The starting design is a nanobody that sits against a largely helical patch of an SCP2 domain-containing protein from Candidatus Methanollivieraceae, possibly one domain of a longer chain. All structures and binding outcomes here are computed, and none has been tested by experiment.

Target: MPDGLKELLKDAIEEKEVTADDIAREVERIASEDEEIKKEISLTEEMIFNVKIGDTIEIGVKINGDELSVDGISDEPDFFIDISPKILSEMLSGERDVISSLMGGDIVTWREGEVYDASKLNLLVPLMMSFARALKFKI

Starting nanobody: QVQLQESGGGLVQAGGSLRLSCAASGSTSDMYMAGWYRQAPGKQRELVAVIFDDITFYADSVKGRFTISRDNAKNTVYLQMDSLRPEDTAVYYCNAVFEENPKKQYWGQGTQVTVSS

Predicted complex (target, then binder):
């Protein structure tokens, strides 16, 4: 079942028909079913990410209590995550570490003029690692 | 309650080494995650290294020169800093999250590292 999201991401790179709703459903399904991910959600402070995947998919992810929900883009996100087609392809092929991309700033962006607290990325590491393990990405 | 105290900073010549320590007191649980950040005057605080589980991460600017490690029995995290450069000059802060309250970050007061040419 984690393979479903990975296949959708491959399809998105290949410009096949993939919607934000397709991605959202699979993210929520994995988050509700994987025991490590459920644990890390419960340990993560409440926050909102606006996520752009492969230039075509835009979703809003919210952590709230023990739940992860995926909806549309928020006006007031805590993070902007932008996974370019190149970076996504490298992650899917095993050429790129997920955690290095997160912590190295390859996939996190800032609004112009904002002072971003890099320590919040530190709190995301366990959660992102749990997703990467579930999807069998290189950490 | 929980307090983090850095030590091991000081003045060192370029190419030299320092070992920073960060000892936790007041915690009843093991570290969940720990890291080192640094801040030079007039700059934003930046990540140096993080340790979580068996995973370590390093900023590109220190990769290959710095090593993070921890000793859970002592609730202590370390930063071994080799091949130091003047641009490593900063106040170094440790940061930790503990298993008993994993949503709360704790910060030390900082230790000065000065690398002279």
């Amino acid at each position: 079942m984690p393979d479903g999201l990975k296949e959708l991401l491959k399809d998105a790179i290949e410009e096949k028909e993939v919607t934000a709703d397709d991605i959202a459903r699979e993210v929520e399904r994995i988050a509700s079913e994987d025991e490590e991910i459920k644990k890390e959600i419960s340990l993560t402070e409440e926050m909102i990410f606006n996520v752009k995947i492969g230039d075509t998919i835009e979703i809003g992810v919210k952590i709230n209590g023990d739940e992860l929900s995926v909806d549309g883009i928020s006006d007031e996100p805590d993070f902007f995550i932008d996974i370019s087609p190149k970076i996504l392809s490298e992650m899917l092929s095993g050429e790129r570490d997920v955690i290095s991309s997160l912590m190295g700033g390859d996939i996190v962006t800032w609004r112009e003029g904002e002072v971003y607290d890099a320590s919040k990325l530190n709190l995301l590491v366990p959660l992102m690692m749990s997703f990467a393990r579930a999807l069998k990405f290189k950490i | 309650q929980v307090q983090l105290q850095e030590s091991g900073g000081g003045l060192v010549q370029a190419g030299g080494s320092l070992r920073l320590s960060c000892a936790a007191s007041g915690s009843t649980s093991d570290m969940y995650m720990a890291g080192w950040y640094r801040q030079a005057p007039g700059k934003q605080r930046e990540l140096v290294a993080v340790i979580f589980d068996d995973i370590t991460f390093y900023a590109d600017s220190v990769k290959g020169r710095f090593t993070i490690s921890r000793d859970n029995a002592k609730n202590t995290v370390y930063l071994q800093m080799d091949s130091l450069r003047p641009e490593d000059t900063a106040v170094y802060y440790c940061n930790a999250v503990f298993e008993e309250n994993p949503k709360k970050q704790y910060w030390g007061q900082g230790t000065q590292v000065t690398v002279s040419s």

Residues are numbered sequentially along each chain, without an antibody numbering scheme. The binder's CDR1 reaches target E40, L43, N122, L123 and P126, while CDR2 covers target M103, P126 and M129. CDR3 meets target S42 to T44, N122 and L123, and the framework leans on target M103, A118, S119 and N122. Each round makes one replacement in the template, the best design so far.

## Round 1: Q105S

What happens when Q105 in the binder's CDR3 shrinks to serine?

Prediction: Binding weakens greatly. Glutamine rests against target L123, whereas the variant has no reliable pose. Serine is polar too, but may be too short to fill the space.

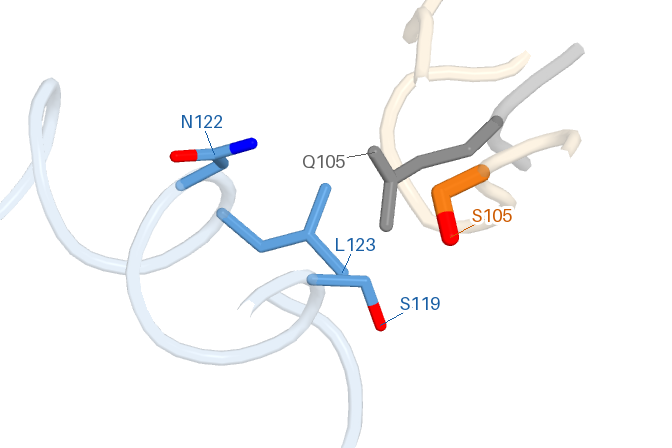
Q105S near target S119, N122 and L123, with the old side chain gray, the new one orange and target residues blue. The close-ups each come from a single predicted structure, whose polar contacts are dashed; the discussion ignores those that don't recur across predictions.

## Round 2: Y32F

Does removing the hydroxyl of Y32 in CDR1 matter?

Prediction: The replacement is expected to weaken binding. Tyrosine hydrogen-bonds to target E40 and touches L43, while the variant cannot be placed with confidence. Phenylalanine keeps the ring, so the missing hydrogen bond is the likely cause.

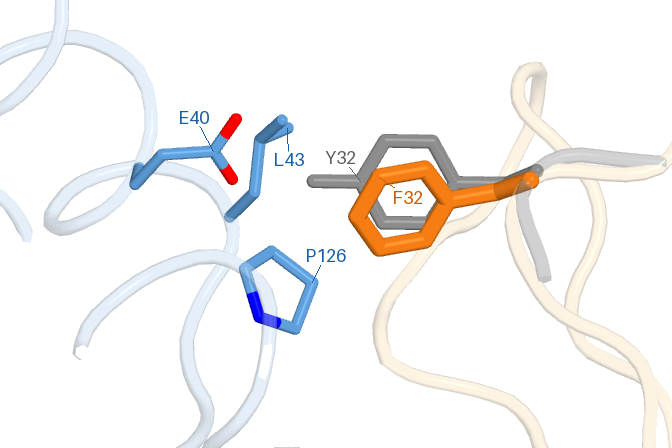
Y32F laid onto the template's pose, with target E40, L43 and P126.

## Round 3: D54E

What does lengthening D54 in CDR2 to glutamate do?

Prediction: Binding stays about the same. Neither acid makes a lasting contact with the target, and the charge is preserved. The starting design remains the template.

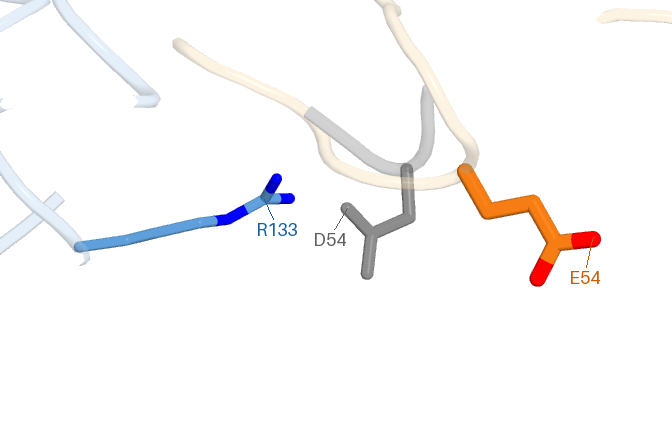
D54E with target R133.

## Round 4: F57W

How does tryptophan fare in place of F57 in CDR2?

Prediction: Modelled binding is essentially unchanged. The larger ring keeps target M103 and adds S100. Elsewhere, binder M33 loses target P126, binder Q105 loses target L123, and binder K103 loses its hydrogen bond to the target's S42 backbone. Gain and losses may cancel, and the template stays.

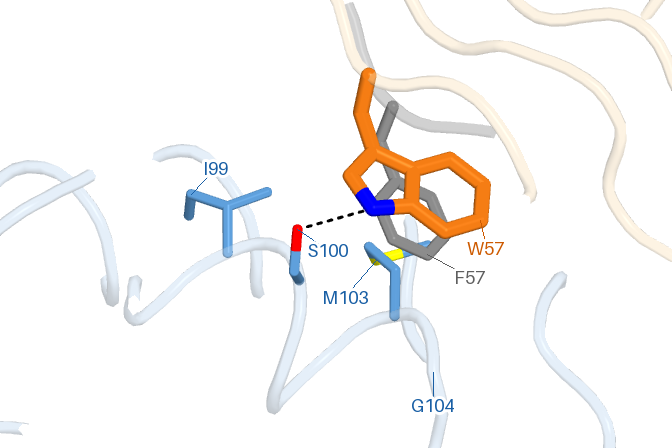
F57W with target I99, S100, M103 and G104.

## Round 5: F52E

What if F52 in CDR2 becomes glutamate?

Prediction: A large loss of binding follows. Phenylalanine lies against target P126 and M129, and with glutamate no dependable pose emerges. These nonpolar neighbours probably offer a charged group nothing in return for the water it must shed.

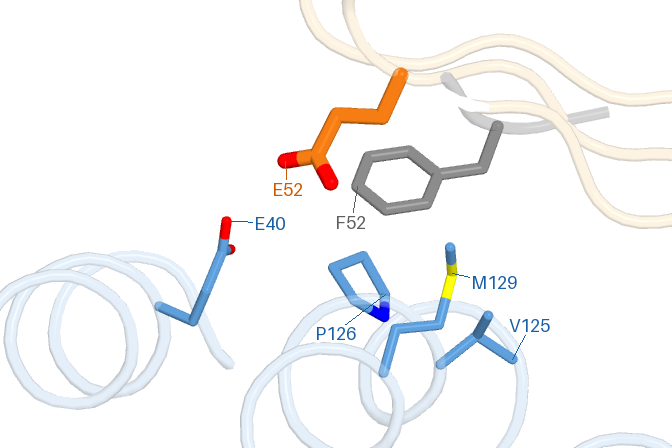
F52E with target E40, V125, P126 and M129.

## Round 6: Q105R

What comes of arginine at binder position 105?

Prediction: Binding is expected to be much weaker. The template's contact with target L123 gives way to an uncertain pose. Arginine has ample reach, but its bulk or charge may not suit this spot.

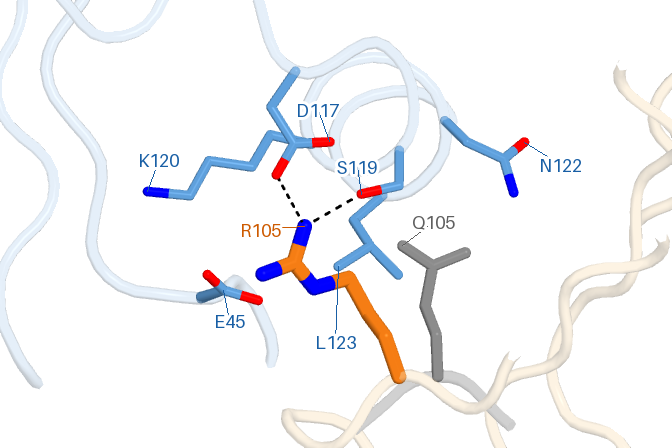
Q105R with target E45, D117, S119, K120, N122 and L123.

## Round 7: F52Q

How does glutamine do at binder position 52?

Prediction: It weakens binding sharply. The ring that covers target P126 and M129 is gone, and the variant's placement is unresolved. Since glutamine is neutral, charge alone seems not to explain the glutamate result.

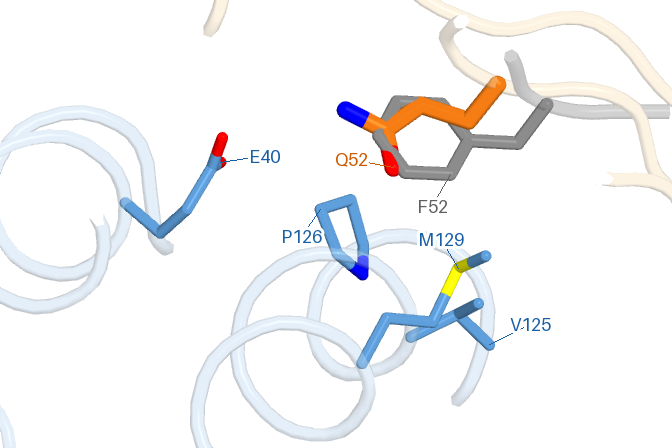
F52Q with target E40, V125, P126 and M129.

## Round 8: Q105F

What is the effect of phenylalanine at binder position 105?

Prediction: Computed binding falls steeply. A hydrophobic ring might seem a natural partner for glutamine's neighbour, target L123, yet no trustworthy pose results. With small, charged and aromatic replacements all faring poorly, the site appears to favor glutamine's combination of length and neutral polarity.

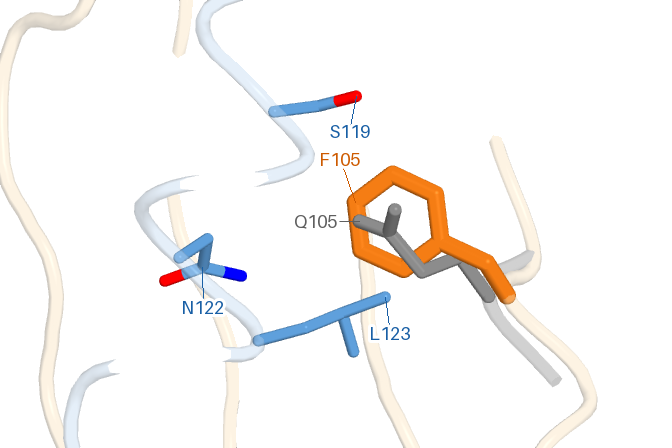
Q105F laid onto the template's pose, with target S119, N122 and L123.

## Round 9: F52G

What if glycine removes the side chain at binder position 52?

Prediction: Binding weakens, though less than with glutamate or glutamine. No side chain remains to meet target P126 and M129, and the pose is again uncertain. A gap may cost less than a flexible polar chain, but there are no contacts to confirm this.

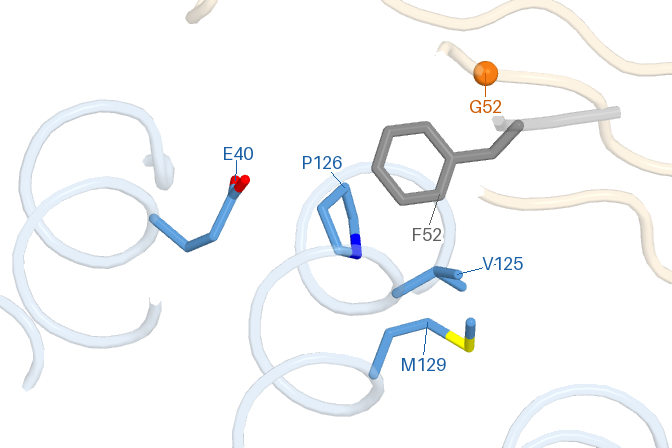
F52G with target E40, V125, P126 and M129.

## Round 10: K103L

How does leucine compare with K103 in the binder's CDR3?

Prediction: The variant is expected to bind far more weakly. Lysine runs along target L43 and T44 and hydrogen-bonds to the S42 backbone; the variant finds no convincing placement. Leucine's shorter, branched side chain cannot donate a hydrogen bond, which may explain the loss.

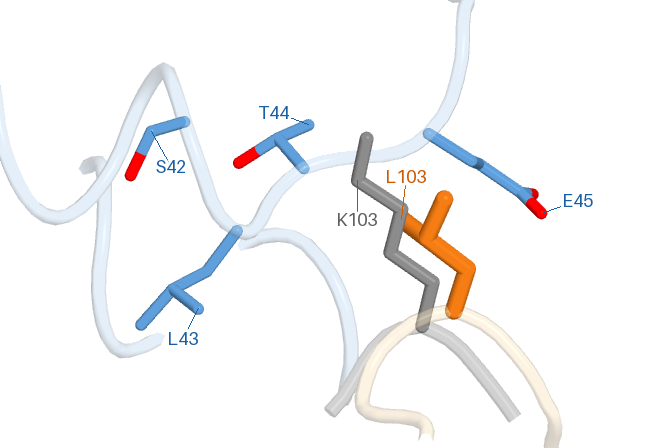
K103L with target S42, L43, T44 and E45.

## Round 11: F52H

What does histidine do at binder position 52?

Prediction: Binding holds roughly level. Histidine touches target P126 and M129 just as phenylalanine does. Taken with the other replacements here, this suggests that a flat ring matters more than strict hydrophobicity. The starting design is still the template.

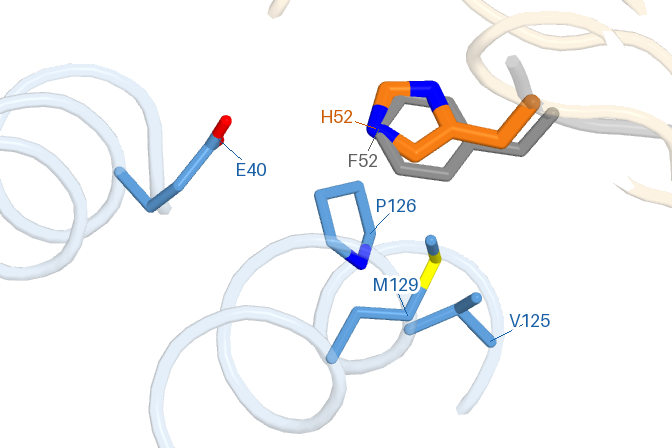
F52H with target E40, V125, P126 and M129.

## Round 12: T56G

What follows when T56 in CDR2 becomes glycine?

Prediction: Binding strengthens greatly. Neither residue makes steady contact with the target, but the framework gains contacts: binder Y37 hydrogen-bonds to the target's S119 backbone, and binder L47 reaches target L121 and N122. Neighbouring binder F57 now meets target I99, V125, M129 and I139 as well as M103.

Glycine allows backbone shapes that threonine resists, so it may let the loop relax and the nanobody settle more closely. This variant becomes the template.

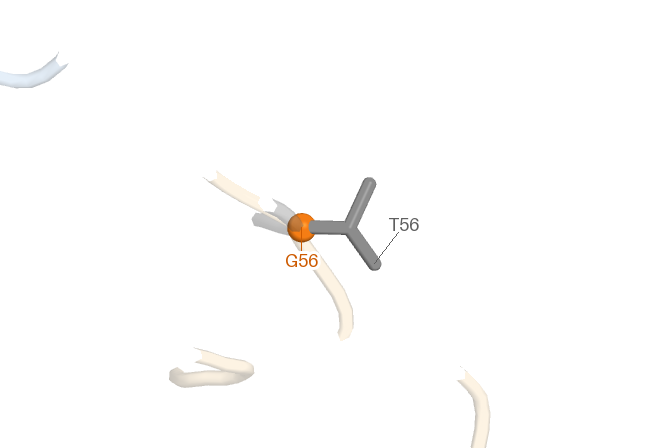
T56G, with no target residue close enough to be drawn.

## Round 13: F57L

With G56 in place, how does leucine fare at binder position 57?

Prediction: Weaker binding is expected. Leucine keeps target I99 and M129 but gives up M103, V125 and I139. Binder A59 picks up target M103, while binder L47 loses target L121 and binder D60 loses target G104. Leucine seems too small to span this hydrophobic patch.

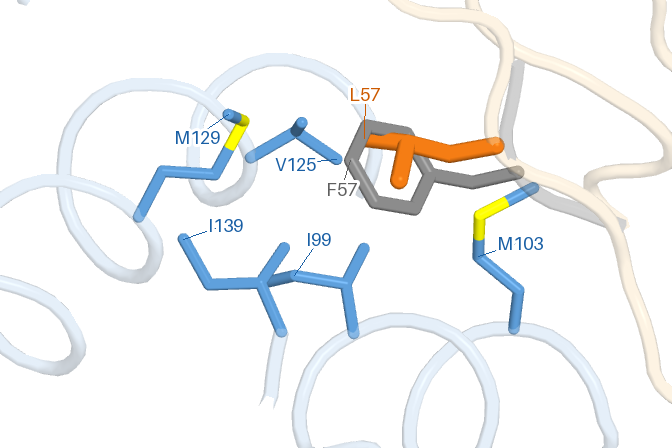
F57L with target I99, M103, V125, M129 and I139.

## Round 14: F57W

What does tryptophan at binder position 57 do in the G56 template?

Prediction: This time it weakens binding. Tryptophan retains target I99, V125 and M129 but loses M103 and I139. Binder M33 trades target L123 for V125, and binder I55 gains target M129. Binder Y37 gains target A118 but loses N122 and its hydrogen bond to the S119 backbone.

The same replacement is neutral in round 4, so the more engaged position may now have less room for a larger ring.

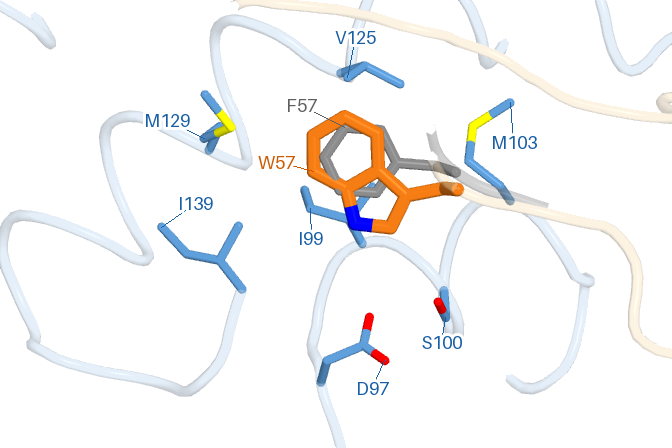
F57W with target D97, I99, S100, M103, V125, M129 and I139.

## Round 15: M33L

What happens when M33 in CDR1 becomes leucine?

Prediction: The replacement strengthens binding. Both side chains touch target N122, L123 and P126, so the contacts alone do not explain the gain. Leucine is less flexible and may fill the space at a smaller cost in lost motion. This variant becomes the template.

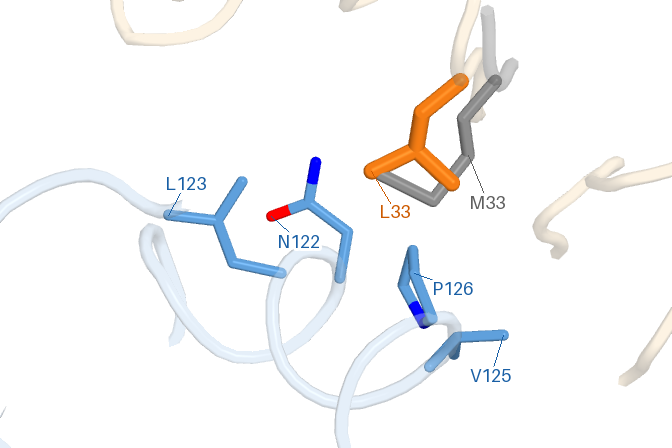
M33L with target N122, L123, V125 and P126.

## Round 16: L33P

What about proline at binder position 33?

Prediction: Computed binding weakens. Proline keeps target P126 but loses N122 and L123. Its ring folds back onto the backbone, probably leaving it short of the reach that leucine and methionine share. The template keeps L33.

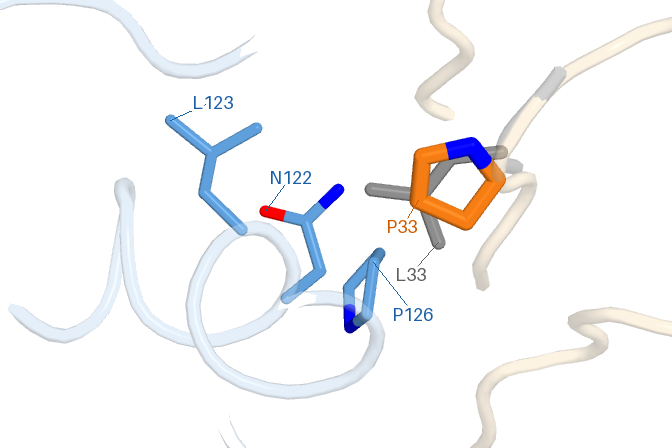
L33P with target N122, L123 and P126.

## What the target wants

The best design carries T56G and M33L. It has a confidently modelled interface and is predicted to bind far more strongly than the starting nanobody.

Final nanobody: QVQLQESGGGLVQAGGSLRLSCAASGSTSDMYLAGWYRQAPGKQRELVAVIFDDIGFYADSVKGRFTISRDNAKNTVYLQMDSLRPEDTAVYYCNAVFEENPKKQYWGQGTQVTVSS

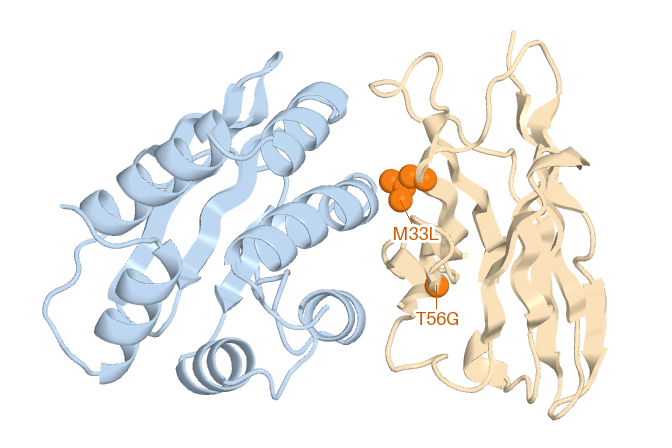
The final complex, with the target pale blue, the binder pale orange and the side chains that differ from the start as orange spheres.

The predictions favor well-fitted side chains over the target's hydrophobic surface. Binder position 52 needs a ring, phenylalanine or histidine, against target P126 and M129. Position 57 does best with phenylalanine, which in the final design spans target I99, V125, M129 and I139. Position 33 prefers leucine, and position 56 prefers glycine, apparently for the loop's shape.

Polar contacts surround this core. The predictions favor keeping binder Y32 for its hydrogen bond to target E40, binder K103 along target L43 and T44, and binder Q105 beside target L123. Target N122 is a hub in the final model, hydrogen-bonding with binder Y37, N95 and Q105. Binder D53 also forms a salt bridge with target R133, though no round tests it.

The replacements to avoid, on these predictions, are phenylalanine at binder position 32, proline at 33, glutamate, glutamine or glycine at 52, leucine at 103, and serine, arginine or phenylalanine at 105. Once G56 is present, both leucine and tryptophan at 57 are disfavored too.